# Fitting a minibinder to a Bacillus SLH domain protein

A methionine sits in a loop of this target, an SLH domain-containing protein from Bacillus, offering a greasy, flexible side chain amid acidic neighbors. Beside the loop runs a helix bearing aspartates and tyrosines. Our 90-residue helical minibinder is modelled across both. All structures and binding changes here come from computation, not experiment.

Target sequence: MKKKMFRIMAAATIMGGLLVSANVPNIKAEEYPEMIVFDDVPVNHWAYDYILDAAYNKIMLGYGNGKFGVGDNVTREQVAAVLYRALNIKHEGPLKNPYNDISERSTMFPNEILALTERGMFKGDEKGNFRPRETITRAEVAQVLTQTYSFEVKQQHTFKDVPNNYWAKNAISALQSNNVIVGTGNGKFEPHKIVTREQYAIFLYKAIINFHLKNE

Starting binder: MTKEELMEEFLRLLKEVIESSEFFGILQRRQLERIKARAEKGPGGQTFRELKQAIAYIKLRMENHGEFSEELMEQFDELEEKLEEAEEEE

Folding the sequences together gives this model.
């Protein structure tokens, strides 16, 4: 399914930048882009290569002030905005809003959130809320990525801190058995831990690559 | 050395690194190619800071793999010194 989107992105050639959708990364490569430098991402940072690749492909943008936001917890609206760009979604009409808390006043990304919701990648809580400014857990990211890229469980997960009846068990199993995640060490996944911006960049990169190259 | 001469030497060394890039992952190879493409456009707008950061990136990745010669590492060290000298001359 997602192969067609990558090929479309690769085929688009646009000069000048401002008329180009920010989610078409191969056009920037053809334009001979400026070197991207983030003041808070030294070259020895463990996520450096993932951060720079996401930035050059216009999937995860910095804050516009020379910083990427290393160490900042990623918010649910940011996860949606990043995923929308990574999928190169072009919404073509009015979007249904099933949420009580999504509007132009509550988020910078209402269309991104609603477009992903229509595609089944997000849904509201029992109160009908998206909670755009709240942080997101590792288990929740695992669920979103599994739904987005349709990863199937090839083998049950091996993490000792994920109970057999855990709500995200299948998503965590799907990601591990498709080489998207390896855990945090000592046989743990840490499903309740909050995800930082650089951790999300890594999760998303591994999901994209393994979907494109290994989920055929 | 002029900035142009420093850039030419940098590009020569970078091409040697890229030719041995089978030891790098996809992300490192992509970044090396971006650095190369920027350098091939010449010094238009490229700062000494950007070039020093590129060298730091390359050296660290070479150290992490261990398959690169000590001679190539020494050539990058020499280039860093020449860059610092050229920057002081402004």
């Amino acid at each position: 399914m997602k192969k067609k989107m990558f090929r479309i992105m690769a085929a688009a050639t646009i000069m000048g930048g401002l008329l180009v959708s920010a989610n078409v990364p191969n056009i920037k490569a053809e334009e001979y882009p400026e070197m991207i430098v983030f003041d808070d991402v030294p070259v020895n940072h463990w996520a450096y290569d993932y951060i720079l690749d996401a930035a050059y492909n216009k999937i995860m943008l910095g804050y516009g002030n020379g910083k990427f936001g290393v160490g900042d917890n990623v918010t649910r609206e940011q996860v949606a905005a990043v995923l929308y760009r990574a999928l190169n979604i072009k919404h073509e009409g009015p979007l249904k809003n099933p949420y009580n808390d999504i509007s132009e006043r509550s988020t910078m990304f209402p269309n991104e959130i609603l477009a992903l919701t229509e595609r089944g990648m997000f849904k509201g809580d029992e109160k009908g809320n998206f909670r755009p400014r709240e942080t997101i857990t590792r288990a929740e990211v695992a669920q979103v990525l599994t739904q987005t890229y349709s990863f199937e469980v090839k083998q049950q997960h091996t993490f000792k801190d994920v109970p057999n009846n855990y709500w995200a068990k299948n998503a965590i199993s799907a990601l591990q058995s498709n080489n998207v995640i390896v855990g945090t060490g000592n046989g743990k996944f840490e499903p309740h831990k909050i995800v930082t911006r650089e951790q999300y960049a890594i999760f998303l990169y591994k999901a994209i690559i393994n979907f494109h190259l290994k989920n055929e | 050395m002029t900035k142009e001469e420093l850039m030419e030497e940098f590009l020569r060394l970078l091409k040697e690194v890229i030719e041995s890039s089978e030891f790098f992952g996809i992300l490192q190879r992509r970044q090396l190619e971006r650095i190369k493409a920027r350098a091939e456009k010449g010094p238009g707008g490229q700062t000494f800071r950007e070039l020093k950061q590129a060298i730091a990136y390359i050296k660290l990745r070479m150290e992490n793999h261990g398959e690169f010669s000590e001679e190539l590492m020494e050539q990058f060290d020499e280039l860093e010194e020449k860059l610092e000298e050229a920057e002081e001359e402004e």

Initially, the binder's helix 2 lays L27 against the target's D49, Y50, D53 and Y205, while R30 and R34 form salt bridges with target D53. From helix 3, Y57 and R61 engage target D49, and E50 and Q53 touch target M35.

Each candidate makes replacements in the binder and is compared with the reference, the best design so far.

## 1. What do L60V and K82E do?

Prediction: The pair strengthens binding in the model and becomes the reference.

On binder helix 3, L60 touches target V43 and N44, whereas the shorter valine reaches only N44. Position 82, on helix 4, has no lasting contact with either charge. The binder resettles and its E50 gains a hydrogen bond to the target's M35 backbone, which may explain the benefit.

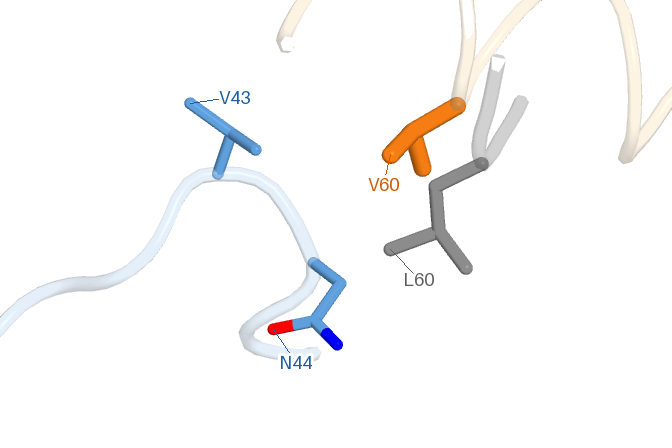
L60V beside target V43 and N44, with the old side chain gray, the new one orange and target residues blue. Each close-up shows one of several predicted models, with close polar atoms joined by dashes; the text counts only contacts that most of the models share.

## 2. How do L27I and S69A fare?

Prediction: They are expected to hurt, and are dropped.

Isoleucine meets the same four target residues as leucine, and binder loop position 69 stays clear of the target. The contacts do not explain the loss.

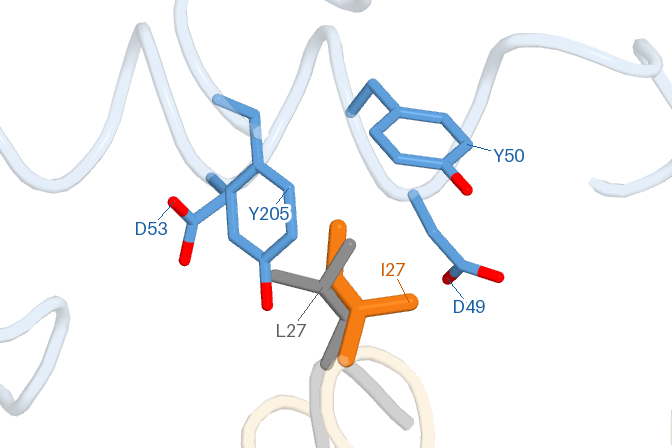
L27I with target D49, Y50, D53 and Y205.

## 3. What about R30W, E50D and A56S?

Prediction: This is a large predicted loss, so the reference stays.

In the reference, binder R30 hydrogen-bonds to the backbone of target V24 and P25. Tryptophan gives up those bonds and rests on target I27. The shorter D50 loses its bond to the target's M35 backbone, while position 56 still only grazes target V43. The pose moves, and the missing hydrogen bonds are plausible causes.

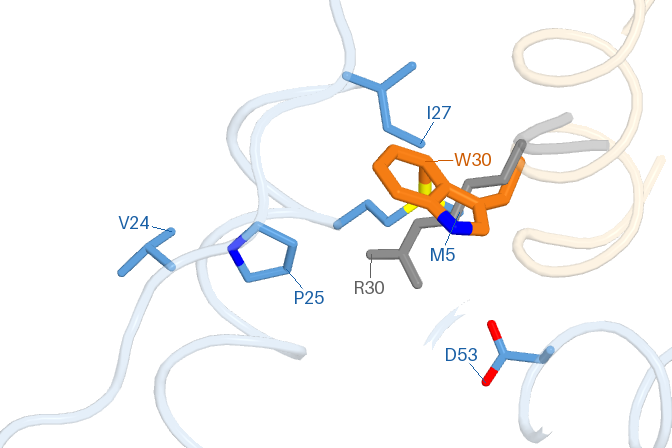
R30W near target V24, P25, I27 and D53.

## 4. What happens with R30V and R34H?

Prediction: They are predicted to weaken binding and are set aside.

Valine cannot make R30's backbone bonds and, in a shifted pose, touches target F6. H34 bonds to the target's P33 backbone but loses arginine's salt bridge with target D53. Removing two positive charges from helix 2 probably suits this acidic surface poorly.

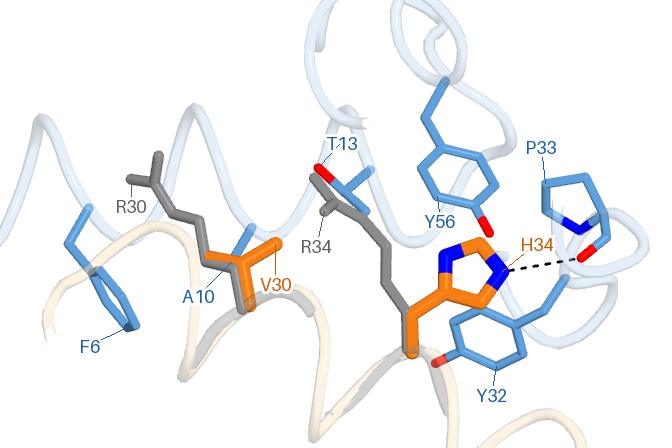
R30V and R34H near target F6, Y32, P33 and Y56, with the old binder overlaid on the new pose.

## 5. Where do I35V and V60M lead?

Prediction: They are predicted to impair binding severely, and neither is kept.

Trimming binder I35 removes its faint contact with target M35. M60 merely brushes target V43 and N44, where valine sat against N44. Binder R49 gains a salt bridge with target D39, but R61 loses its bond to the target's V43 backbone, suggesting a loosened hold on the loop.

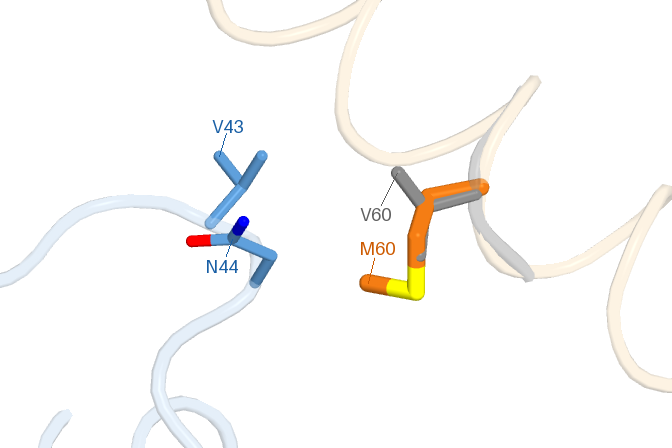
V60M beside target V43 and N44, with the old binder overlaid on the new pose.

## 6. What comes of R30W with Y57W?

Prediction: The combination is predicted to be harmful, leaving the reference unchanged.

W57 preserves tyrosine's contacts with target V43, Y48 and D49, hydrogen bond included. W30 again sacrifices arginine's backbone bonds, and binder R38 leaves target P33. Position 30 is the likelier culprit, though it is not tested alone.

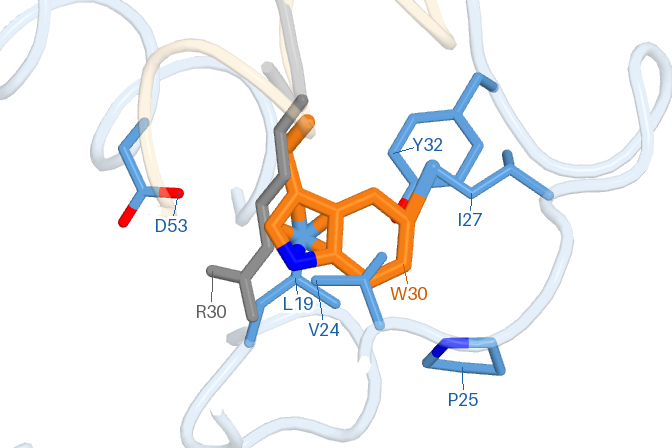
R30W near target V24, P25, I27 and D53.

## 7. How do L27I, E50Q and Q53V combine?

Prediction: They are predicted to be harmless but no better, so none is adopted.

Binder I27 retains leucine's partners. Q50 keeps the bond to the target's M35 backbone while removing a negative charge near target E34. V53 holds target V37 but lets go of M35. The pose shifts and binder R49 pairs with target D39, so gains and losses may cancel.

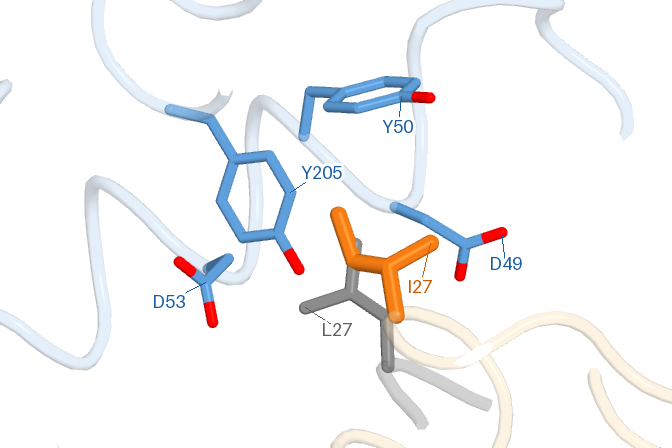
L27I against target D49, Y50, D53 and Y205.

## 8. What is the effect of Q31H, E50Q and Q53N?

Prediction: The trio is predicted to improve binding and becomes the reference.

On binder helix 2, Q31 hardly reaches the target, but histidine settles against its L52 and Y56. Neutral Q50 hydrogen-bonds to target E34, which glutamate would repel. N53 keeps target V37 and trades M35 contact for a hydrogen bond to Y48. Binder R38 also gains a salt bridge with target E34. Better polar matching probably helps, although the credit cannot be divided.

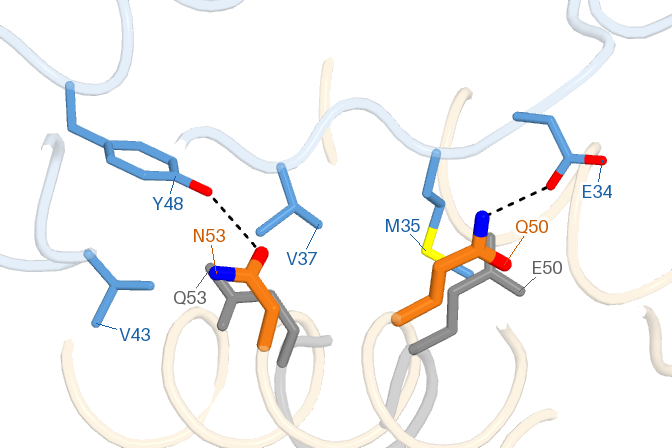
Q53N and E50Q among target E34, M35, V37, V43 and Y48.

## 9. What do A37Y and R38Q change?

Prediction: Expected binding is about the same, and the reference stands.

Y37 reaches target E30, where alanine had no steady partner. Q38 exchanges the salt bridge with target E34 for hydrogen bonds to Y56 and the loop backbone. Binder Q50 loses its own bond to E34. The exchanges seem to balance, suggesting that position 38 need not be charged.

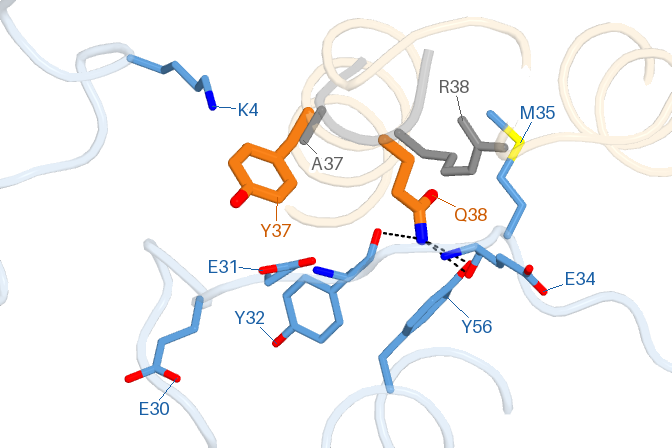
R38Q and A37Y near target E30, Y32, E34, M35 and Y56.

## 10. How about N53H and R61Y?

Prediction: The result is a predicted loss, and both are discarded.

H53 keeps the bond to target Y48 and adds contact with M35 and V43. Y61, however, finds no steady partner, forfeiting arginine's salt bridge with target D49 and its bond to the V43 backbone. That probably outweighs the extra packing in the shifted pose.

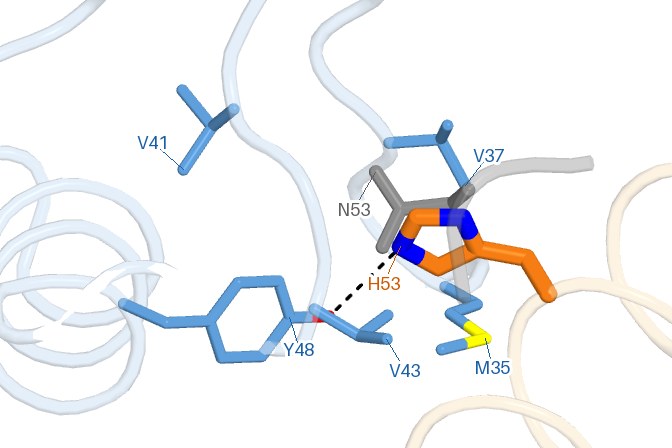
N53H among target M35, V37, V43 and Y48.

## 11. What follows from R38D, K41R and A54V?

Prediction: They are predicted to weaken binding sharply and are not kept.

D38 still touches target M35, but puts a negative charge where arginine paired with target E34. R41, like lysine, only skims the target, while V54 gains contact with M35. The binder moves and its R49 loses the salt bridge with target D39. Charge reversal beside an acidic loop is a likely contributor.

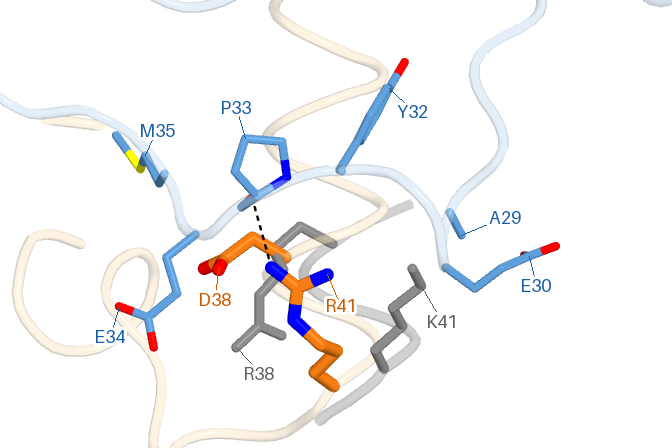
K41R and R38D near target Y32, P33, E34 and M35.

## 12. What happens with L27K and Y57S?

Prediction: They are expected to hurt badly, so the reference holds.

No reliable bound arrangement emerges, leaving the new contacts unknown. Lysine brings charge to leucine's place against target Y50 and Y205, and serine lacks the ring that covers target V43 and Y48. Either could undermine the fit.

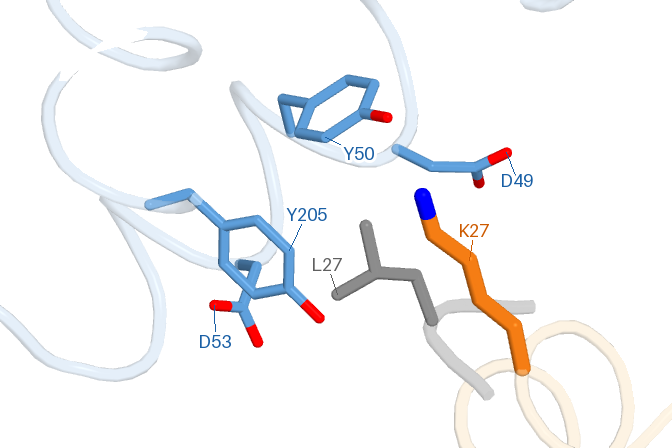
L27K overlaid on the earlier design's pose, beside target D49, Y50, D53 and Y205.

## 13. How do L27G and Q50N fare?

Prediction: They are predicted to be very harmful and are dropped.

Glycine abandons all four of leucine's target contacts and tends to destabilize helices. The shorter N50 still touches target M35 but loses the hydrogen bond to E34. Both may contribute.

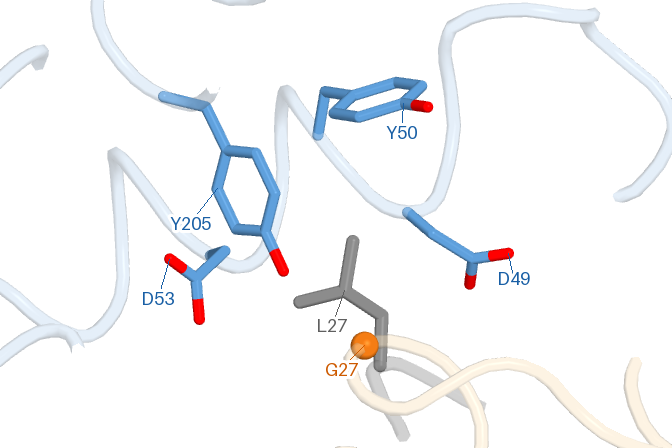
L27G with target D49, Y50, D53 and Y205.

## 14. What about L27Y and Y57Q?

Prediction: This is a steep predicted loss, and the reference remains.

The binder cannot be placed with confidence. Tyrosine may be too bulky for leucine's spot on the target helix, while glutamine removes Y57's aromatic surface.

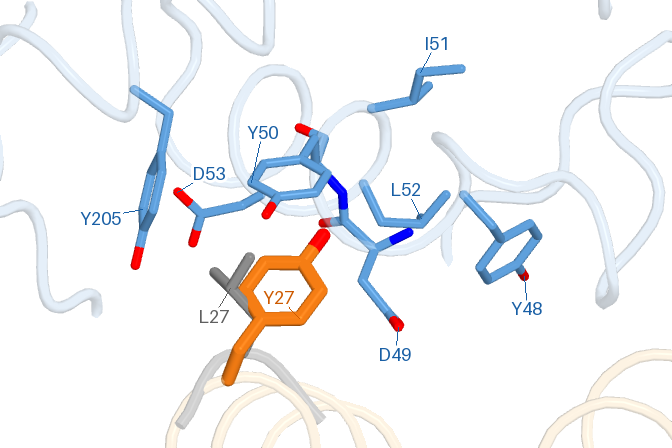
L27Y overlaid on the earlier design's pose, near target D49, Y50, D53 and Y205.

## 15. What do I35F and R38I do?

Prediction: They are predicted to strengthen binding, and both are carried forward.

Binder F35 keeps contact with target M35, now through an aromatic ring, a good partner for sulfur. I38 gives up the salt bridge but lies against target Y32, E34, M35 and Y56. Binder F10 joins in at M35, and H31 leaves target Y56 and bonds to the D49 backbone. A fuller hydrophobic enclosure of the methionine may explain the gain.

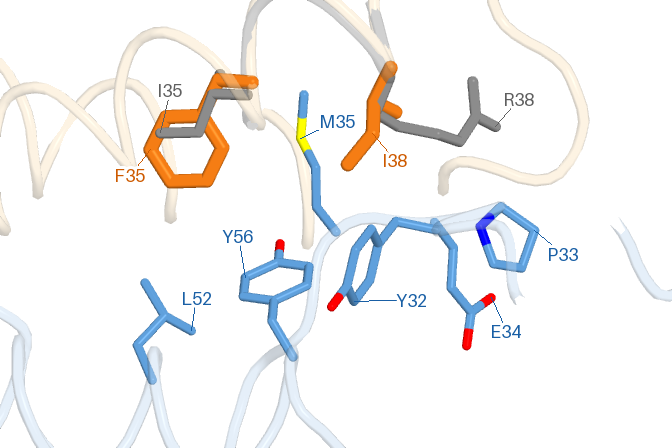
R38I and I35F near target Y32, E34, M35 and Y56, with the old binder overlaid on the new pose.

## What this target wants

Candidate 15 is the best overall, with a confidently modelled interface and far better predicted binding than the start. It carries Q31H, I35F, R38I, E50Q, Q53N, L60V and K82E.

Final binder: MTKEELMEEFLRLLKEVIESSEFFGILQRRHLERFKAIAEKGPGGQTFRQLKNAIAYIKVRMENHGEFSEELMEQFDELEEELEEAEEEE

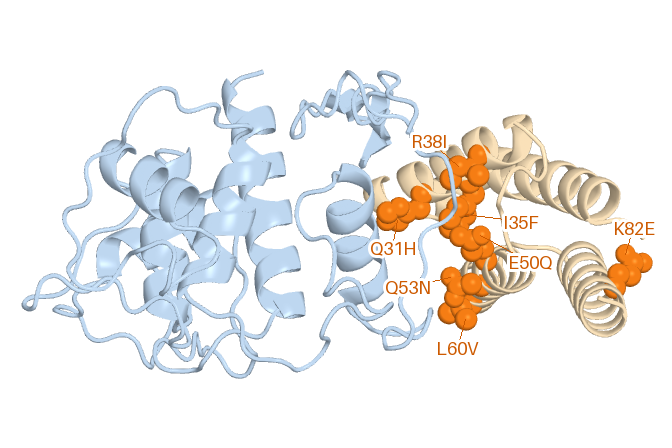
The final complex, with the target pale blue, the binder pale orange and side chains that differ from the start as orange spheres.

Because replacements came in groups, individual preferences remain inferences. The predictions favor hydrophobic cover for target M35, supplied by binder F10, F35, I38, L51 and A54. They favor leucine at binder position 27, against target Y50 and Y205, and an aromatic hydrogen-bond donor at 57, facing target Y48 and D49.

Around these, the favored binder matches acids with arginines: R30 and R34 for target D53, R49 for D39, and R61 for D49. Neutral polar H31, Q50 and N53 supply hydrogen bonds, and compact V60 rests on target N44.

The predictions argue against acidic side chains near target E34, losing the arginines at binder positions 30, 34 and 61, methionine at 60, drastic changes of size or charge at 27, and removing the ring at 57.